# Substitutions in an antibody Fv against a flavin reductase family protein

The target is a flavin reductase family protein from Alphaproteobacteria.

Target sequence: MATKHLLEMEPVDPLMFRNVMGTFATGVAVVTSVADGVDHGMTMNALTSVSLEPCMLLICPRRGSATGRAISESGHFVVNILTSDQNDLSSQFMGNFEDRFEGVDVESSYAGPMLAGALAHIGCRVSNIHTAGDHDIVLAEALFCNGSEGSPLLFFKGGLGGFAPEGATGSDVGWSKAPRRAGATGVAKF

Starting antibody Fv: VH: QVQLQQSGPELVRPGASVKISCKASGYSFKHHEMNWVKQRPGQGLEWIGWIFPGSGYTKYNEKFKGKATLTVDKSSSTAFMQLSSLTSEDSAVYFCATRSARNKEYWGQGTTVTVSS VL: DIVMTQAAFSNPVTLGTSASISCRSSKSLLSENQIIYFYWYLQRPGQSPQLLIYRVSKRQSGVPDRFSGSGSGTDFALRISRVEAEDVGVYYCGQDLFHLFTFGTGTKLELK

The site centres on the target's Tyr110 loop and the strands carrying Glu107 to Ser109, Arg125 to Asn128, and Leu143 and Phe144, with the helical Ser72 and Glu73 at one edge. Antibody residues carry H: for the heavy chain or L: for the light, and are numbered sequentially along each chain; unprefixed residues are the target's. Every structure and binding outcome here is a computer prediction, not a laboratory measurement.

## H: histidine 31 to tyrosine and glutamate 33 to phenylalanine

Both substitutions fall in CDR-H1. H:His31 rests against Glu107, Ser109 and Met114 and shares a backbone hydrogen bond with Tyr110, while H:Glu33 has no stable partner. Predicted affinity rises sharply over the starting design, and this variant becomes the running best.

H:Tyr31 keeps the histidine's contacts, and H:Phe33 settles against Tyr110, Leu143 and Phe144. Replacing an idle charge with a ring beside this hydrophobic patch is a likely explanation, though the pair is only tested together.

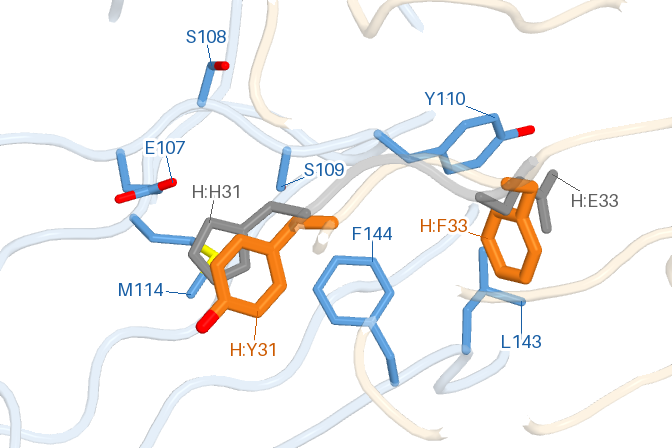
H: histidine 31 to tyrosine and glutamate 33 to phenylalanine near Glu107, Tyr110, Leu143 and Phe144, with old side chains gray, new ones orange and target residues blue. Throughout, dashed lines are the polar contacts of just the one model drawn; only those that persist from model to model count as bonds in the text.

## H: histidine 32 to arginine; L: phenylalanine 98 to leucine

H:His32 lies along Ser108, Ser109 and Tyr110, hydrogen bonding to the Ser109 backbone. L:Phe98, in CDR-L3, only grazes Arg125 and Glu141. The variant ranks far worse than the running best.

H:Arg32 reaches Gly103 and forms a salt bridge with Asp105, while L:Leu98 makes no lasting contact. The new charge pair probably cannot repay the loss of the histidine's close fit.

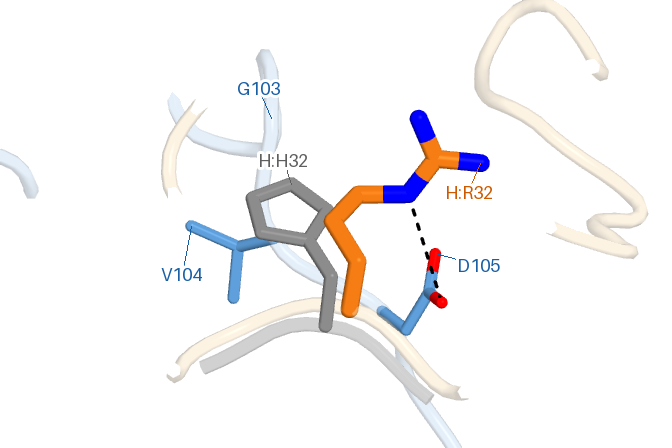
H: histidine 32 to arginine near Gly103 and Asp105, with the old binder overlaid on the new pose.

## L: asparagine 33 to arginine, arginine 55 to tyrosine and aspartate 96 to proline

L:Asn33 (CDR-L1) hydrogen bonds to His130, L:Arg55 (CDR-L2) to the backbone of Ser72 and Glu73, and L:Asp96 (CDR-L3) forms a salt bridge with Arg125. Computed binding goes down steeply.

No reliable pose emerges. Disturbing polar anchors in every light-chain CDR at once may be too much, but the blame cannot be divided.

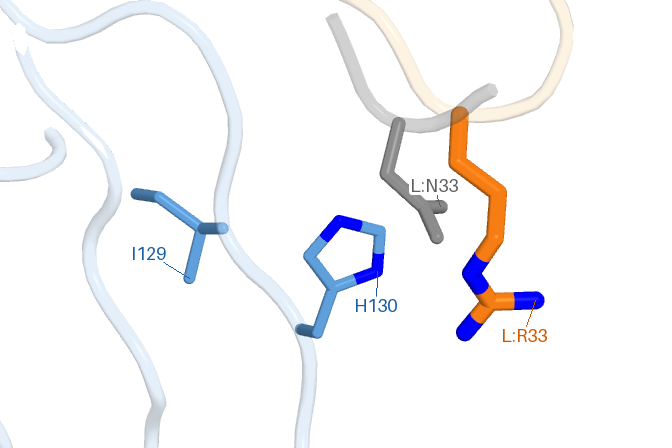
L: asparagine 33 to arginine near Ile129 and His130, with the variant overlaid on the earlier pose.

## L: tyrosine 37 to phenylalanine and aspartate 96 to proline

L:Tyr37, in CDR-L1, leans on Arg125 and hydrogen bonds to the backbone of Gly75 and Val126. L:Asp96 pairs with Arg125. The predicted effect is strongly negative.

L:Phe37 still touches Gly75 and Arg125 but has no hydroxyl for hydrogen bonding, and L:Pro96 loses the salt bridge. The ring's packing apparently cannot compensate for these polar losses.

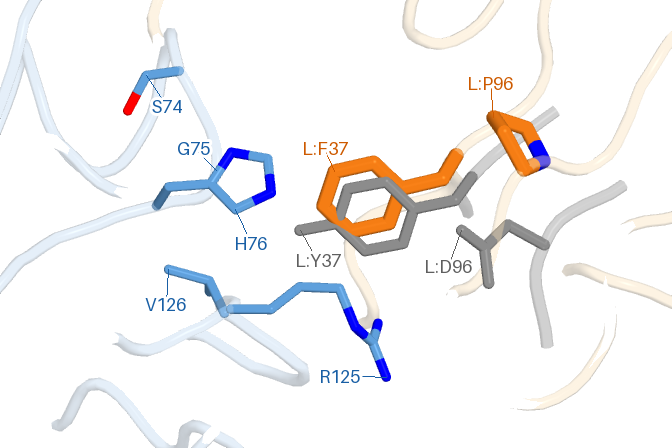
L: tyrosine 37 to phenylalanine and aspartate 96 to proline near Gly75, Arg125 and Val126.

## H: phenylalanine 33 to tyrosine; L: tyrosine 37 to valine and phenylalanine 98 to tyrosine

H:Phe33 covers Tyr110, Leu143 and Phe144; L:Tyr37 holds Gly75, Arg125 and Val126; L:Phe98 brushes Arg125 and Glu141. Predicted affinity is lower with this variant.

H:Tyr33 keeps Tyr110 but exchanges its other packing for a hydrogen bond to the Leu143 backbone. L:Val37 and L:Tyr98 scarcely reach Arg125. Thinner packing and the loss of L:Tyr37's hydrogen bonds could both contribute.

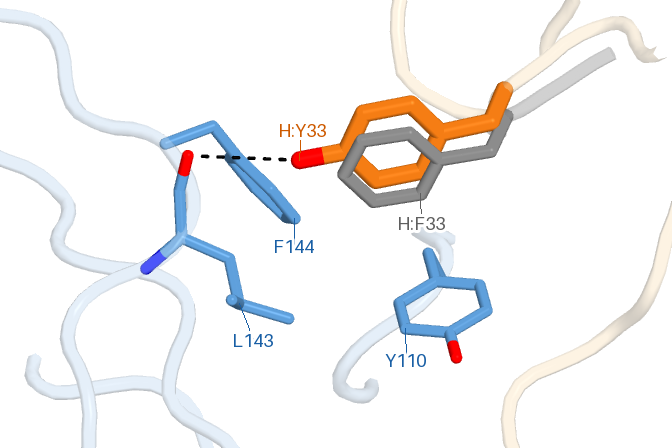
H: phenylalanine 33 to tyrosine beside Tyr110, Leu143 and Phe144.

## H: phenylalanine 33 to tyrosine; L: tyrosine 37 to glycine

Again H:Phe33 starts on the hydrophobic patch, and L:Tyr37 against Gly75, Arg125 and Val126. This variant ranks far below the running best.

H:Tyr33 touches only Tyr110, L:Gly37 makes no steady contact, and nearby CDR-L1 hydrogen bonds to Asn128 and His130 disappear. The larger drop than with valine suggests that bulk at L:37 supports the loop, although the variants also differ at L:98.

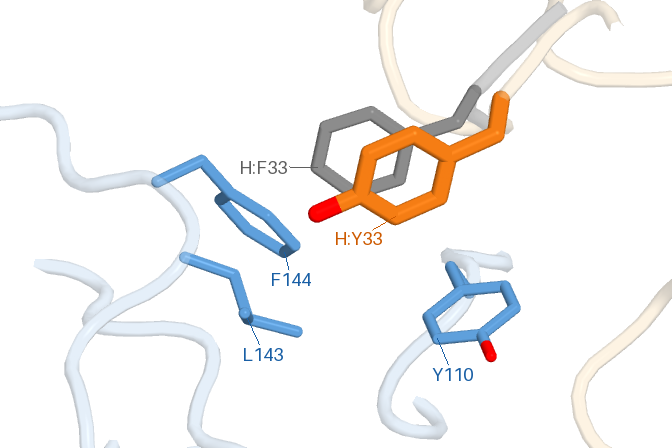
H: phenylalanine 33 to tyrosine, shown with Tyr110, Leu143 and Phe144.

## L: asparagine 33 to serine and isoleucine 35 to leucine

L:Asn33 contacts His130, while L:Ile35 sits on Val126 and shares a backbone hydrogen bond with Ser127. Computed binding goes up, making this the running best.

L:Leu35 preserves the isoleucine's contacts. L:Ser33 hydrogen bonds to the Ser127 backbone, and neighbouring L:Gln34 gains hydrogen bonds to the backbone of Ser127 and Ile129, though L:Glu32 loses its bond to Asn128. Together the substitutions seem to seat CDR-L1 more closely along this strand.

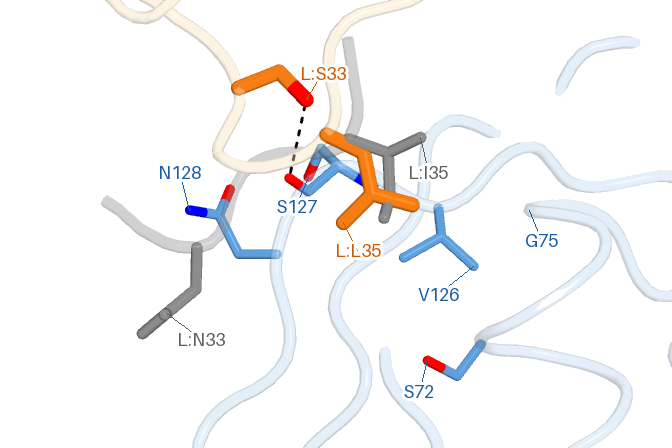
L: asparagine 33 to serine and isoleucine 35 to leucine near Val126, Ser127 and Asn128, with the old binder overlaid on the new pose.

## H: serine 100 to proline; L: tyrosine 37 to asparagine

H:Ser100, in CDR-H3, lightly touches Tyr110, and L:Tyr37 keeps its hold on Gly75, Arg125 and Val126. Predicted affinity falls a long way.

The complex cannot be placed with confidence. Asparagine may be too short to stand in for tyrosine, and proline may distort CDR-H3, but no contacts confirm either idea.

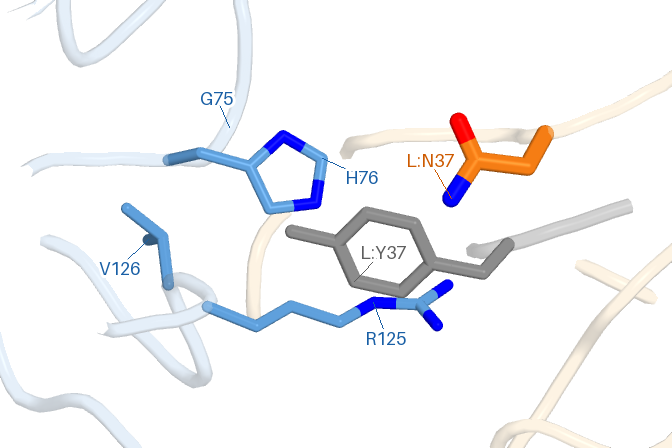
L: tyrosine 37 to asparagine near Gly75, Arg125 and Val126.

## H: tyrosine 31 to glutamate and phenylalanine 52 to leucine

H:Tyr31 lies against Glu107, Ser109 and Met114, and H:Phe52, in CDR-H2, against Phe144. The variant ranks worse.

Both replacements keep those partners, but H:Glu31 brings a negative charge close to Glu107. That repulsion is a plausible cause, and leucine may also cover Phe144 less well than a ring does.

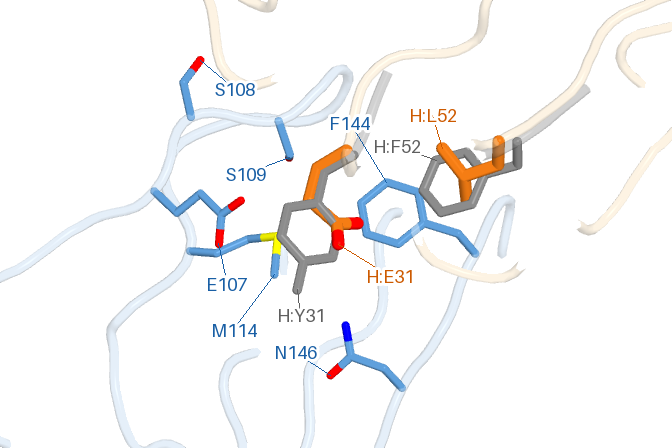
H: tyrosine 31 to glutamate and phenylalanine 52 to leucine near Glu107, Met114 and Phe144.

## H: tyrosine 57 to lysine; L: glutamine 34 to glycine and histidine 99 to leucine

H:Tyr57, in CDR-H2, has no regular contact. L:Gln34 runs along Ser127, Asn128 and Ile129, and L:His99, in CDR-L3, touches Tyr110. The predicted effect is positive, and all three substitutions enter the running best.

L:Leu99 nestles against Arg125 and Leu143, while H:Lys57 and L:Gly34 stay clear of the target. H:Tyr31 gains Phe144 and a hydrogen bond to Asn146, although H:Phe33 lets go of Phe144. Leucine's nonpolar fit may explain the gain, but it is not tested alone.

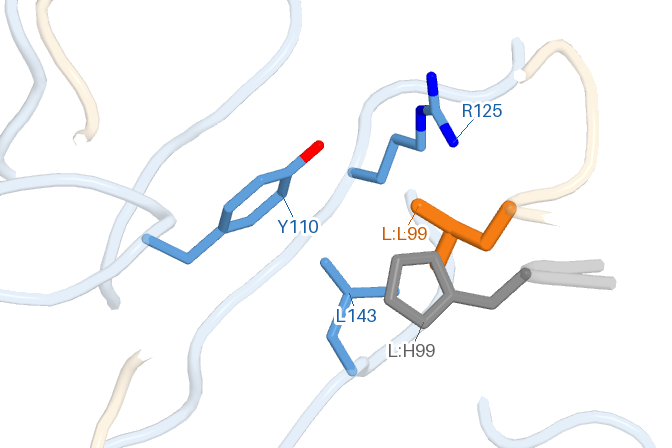
L: histidine 99 to leucine among Tyr110, Arg125 and Leu143.

## H: histidine 32 to leucine and phenylalanine 52 to tryptophan; L: serine 33 to tyrosine

H:His32 follows Ser108 to Tyr110, and H:Phe52 meets Phe144. L:Ser33 now touches Val126 and shares a backbone hydrogen bond with Ser127. Predicted affinity is much lower.

H:Leu32 loses Ser108 and the hydrogen bond to Ser109, H:Trp52 finds no new partner, and L:Tyr33 shifts to a backbone hydrogen bond with Asn128. H:Ser28, H:Tyr31 and H:Phe33 also shed contacts, suggesting that CDR-H1 loosens as a whole.

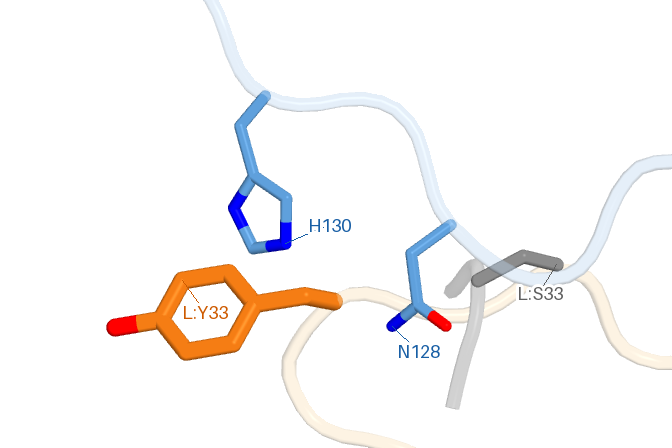
L: serine 33 to tyrosine near Asn128 and His130, with the old binder overlaid on the new pose.

## H: phenylalanine 33 to serine; L: serine 33 to asparagine and leucine 99 to histidine

H:Phe33 contacts Tyr110 and Leu143, L:Ser33 contacts Val126 and Ser127, and L:Leu99 contacts Arg125 and Leu143. Computed binding goes down markedly.

There is no trustworthy pose to inspect. Both light-chain substitutions restore residues present in earlier, well-defined complexes, so suspicion falls on losing the H:Phe33 ring, perhaps compounded by losing the leucine.

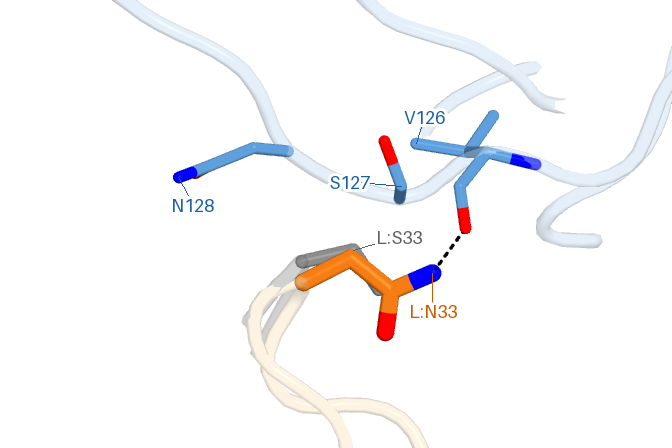
L: serine 33 to asparagine beside Val126, Ser127 and Asn128.

## H: tyrosine 31 to leucine and histidine 32 to asparagine; L: aspartate 96 to phenylalanine

H:Tyr31 spans Glu107, Ser109, Met114, Phe144 and Asn146; H:His32 lines Ser108 to Tyr110; L:Asp96 pairs with Arg125. The result ranks far worse.

The pose moves. H:Leu31 no longer reaches Phe144 or Asn146, H:Asn32 engages only Tyr110, and L:Phe96 keeps a backbone hydrogen bond to Arg125 without the salt bridge. Any of these losses could matter.

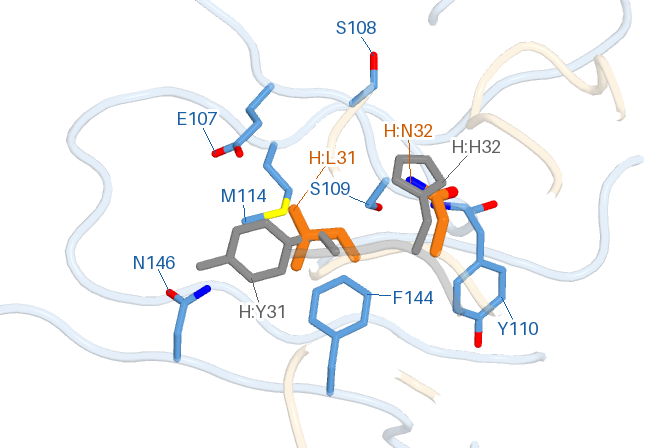
H: tyrosine 31 to leucine and histidine 32 to asparagine near Ser109, Tyr110, Phe144 and Asn146.

## H: phenylalanine 33 to leucine, alanine 101 to isoleucine and arginine 102 to lysine

H:Phe33 rests on Tyr110 and Leu143. In CDR-H3, H:Ala101 and H:Arg102 touch Val34, and the arginine also hydrogen bonds to the Gly37 backbone and forms a salt bridge with Asp39. Predicted affinity falls substantially.

H:Leu33 retains only Tyr110, H:Ile101 has no stable contact, and H:Lys102 keeps only the salt bridge. Preserving hydrophobicity and charge seems insufficient when the side-chain shapes change.

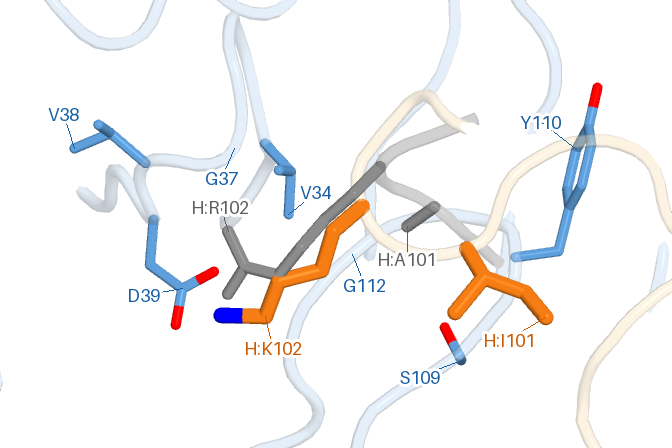
H: arginine 102 to lysine and alanine 101 to isoleucine near Val34, Gly37 and Asp39.

## The best design overall

The best design carries H:Tyr31, H:Phe33, H:Lys57, L:Ser33, L:Gly34, L:Leu35 and L:Leu99. It ranks far better than the start, with a confidently predicted interface.

Final sequence: VH: QVQLQQSGPELVRPGASVKISCKASGYSFKYHFMNWVKQRPGQGLEWIGWIFPGSGKTKYNEKFKGKATLTVDKSSSTAFMQLSSLTSEDSAVYFCATRSARNKEYWGQGTTVTVSS VL: DIVMTQAAFSNPVTLGTSASISCRSSKSLLSESGLIYFYWYLQRPGQSPQLLIYRVSKRQSGVPDRFSGSGSGTDFALRISRVEAEDVGVYYCGQDLFLLFTFGTGTKLELK

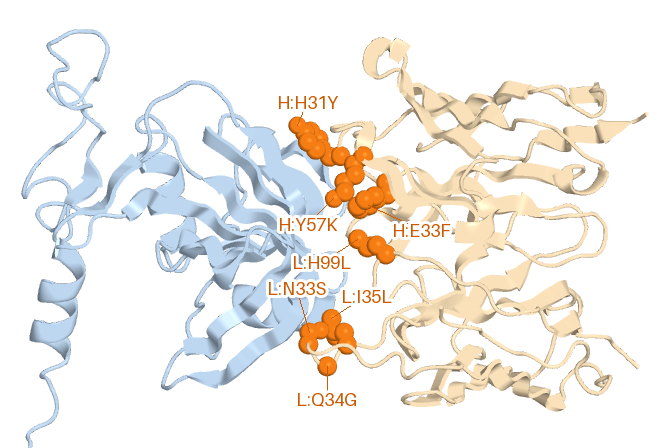
The whole final complex, with the target pale blue, the binder pale orange and side chains that differ from the start as orange spheres.

## What this target wants from a binder

The predictions favor nonpolar cover over Tyr110, Leu143 and Phe144, supplied by phenylalanines at H:33 and H:52 and leucine at L:99. Alongside, they favor tyrosine at H:31, reaching from Glu107 to Asn146, and histidine at H:32, fitted against Ser108 to Tyr110.

Around Arg125, the preferred residues are aspartate at L:96 for the salt bridge and tyrosine at L:37, although that tyrosine retains only its packing in the final model. A small serine at L:33 suits the Val126 and Ser127 strand. Near Val34, Gly37 and Asp39, alanine at H:101 and arginine at H:102 are favored.

The predictions argue against an acid facing Glu107, replacing H:His32 or H:Phe33, shrinking L:Tyr37, and leaving Arg125 without its counter-charge. Because every variant combines substitutions, these preferences are inferences, firmest where several variants agree.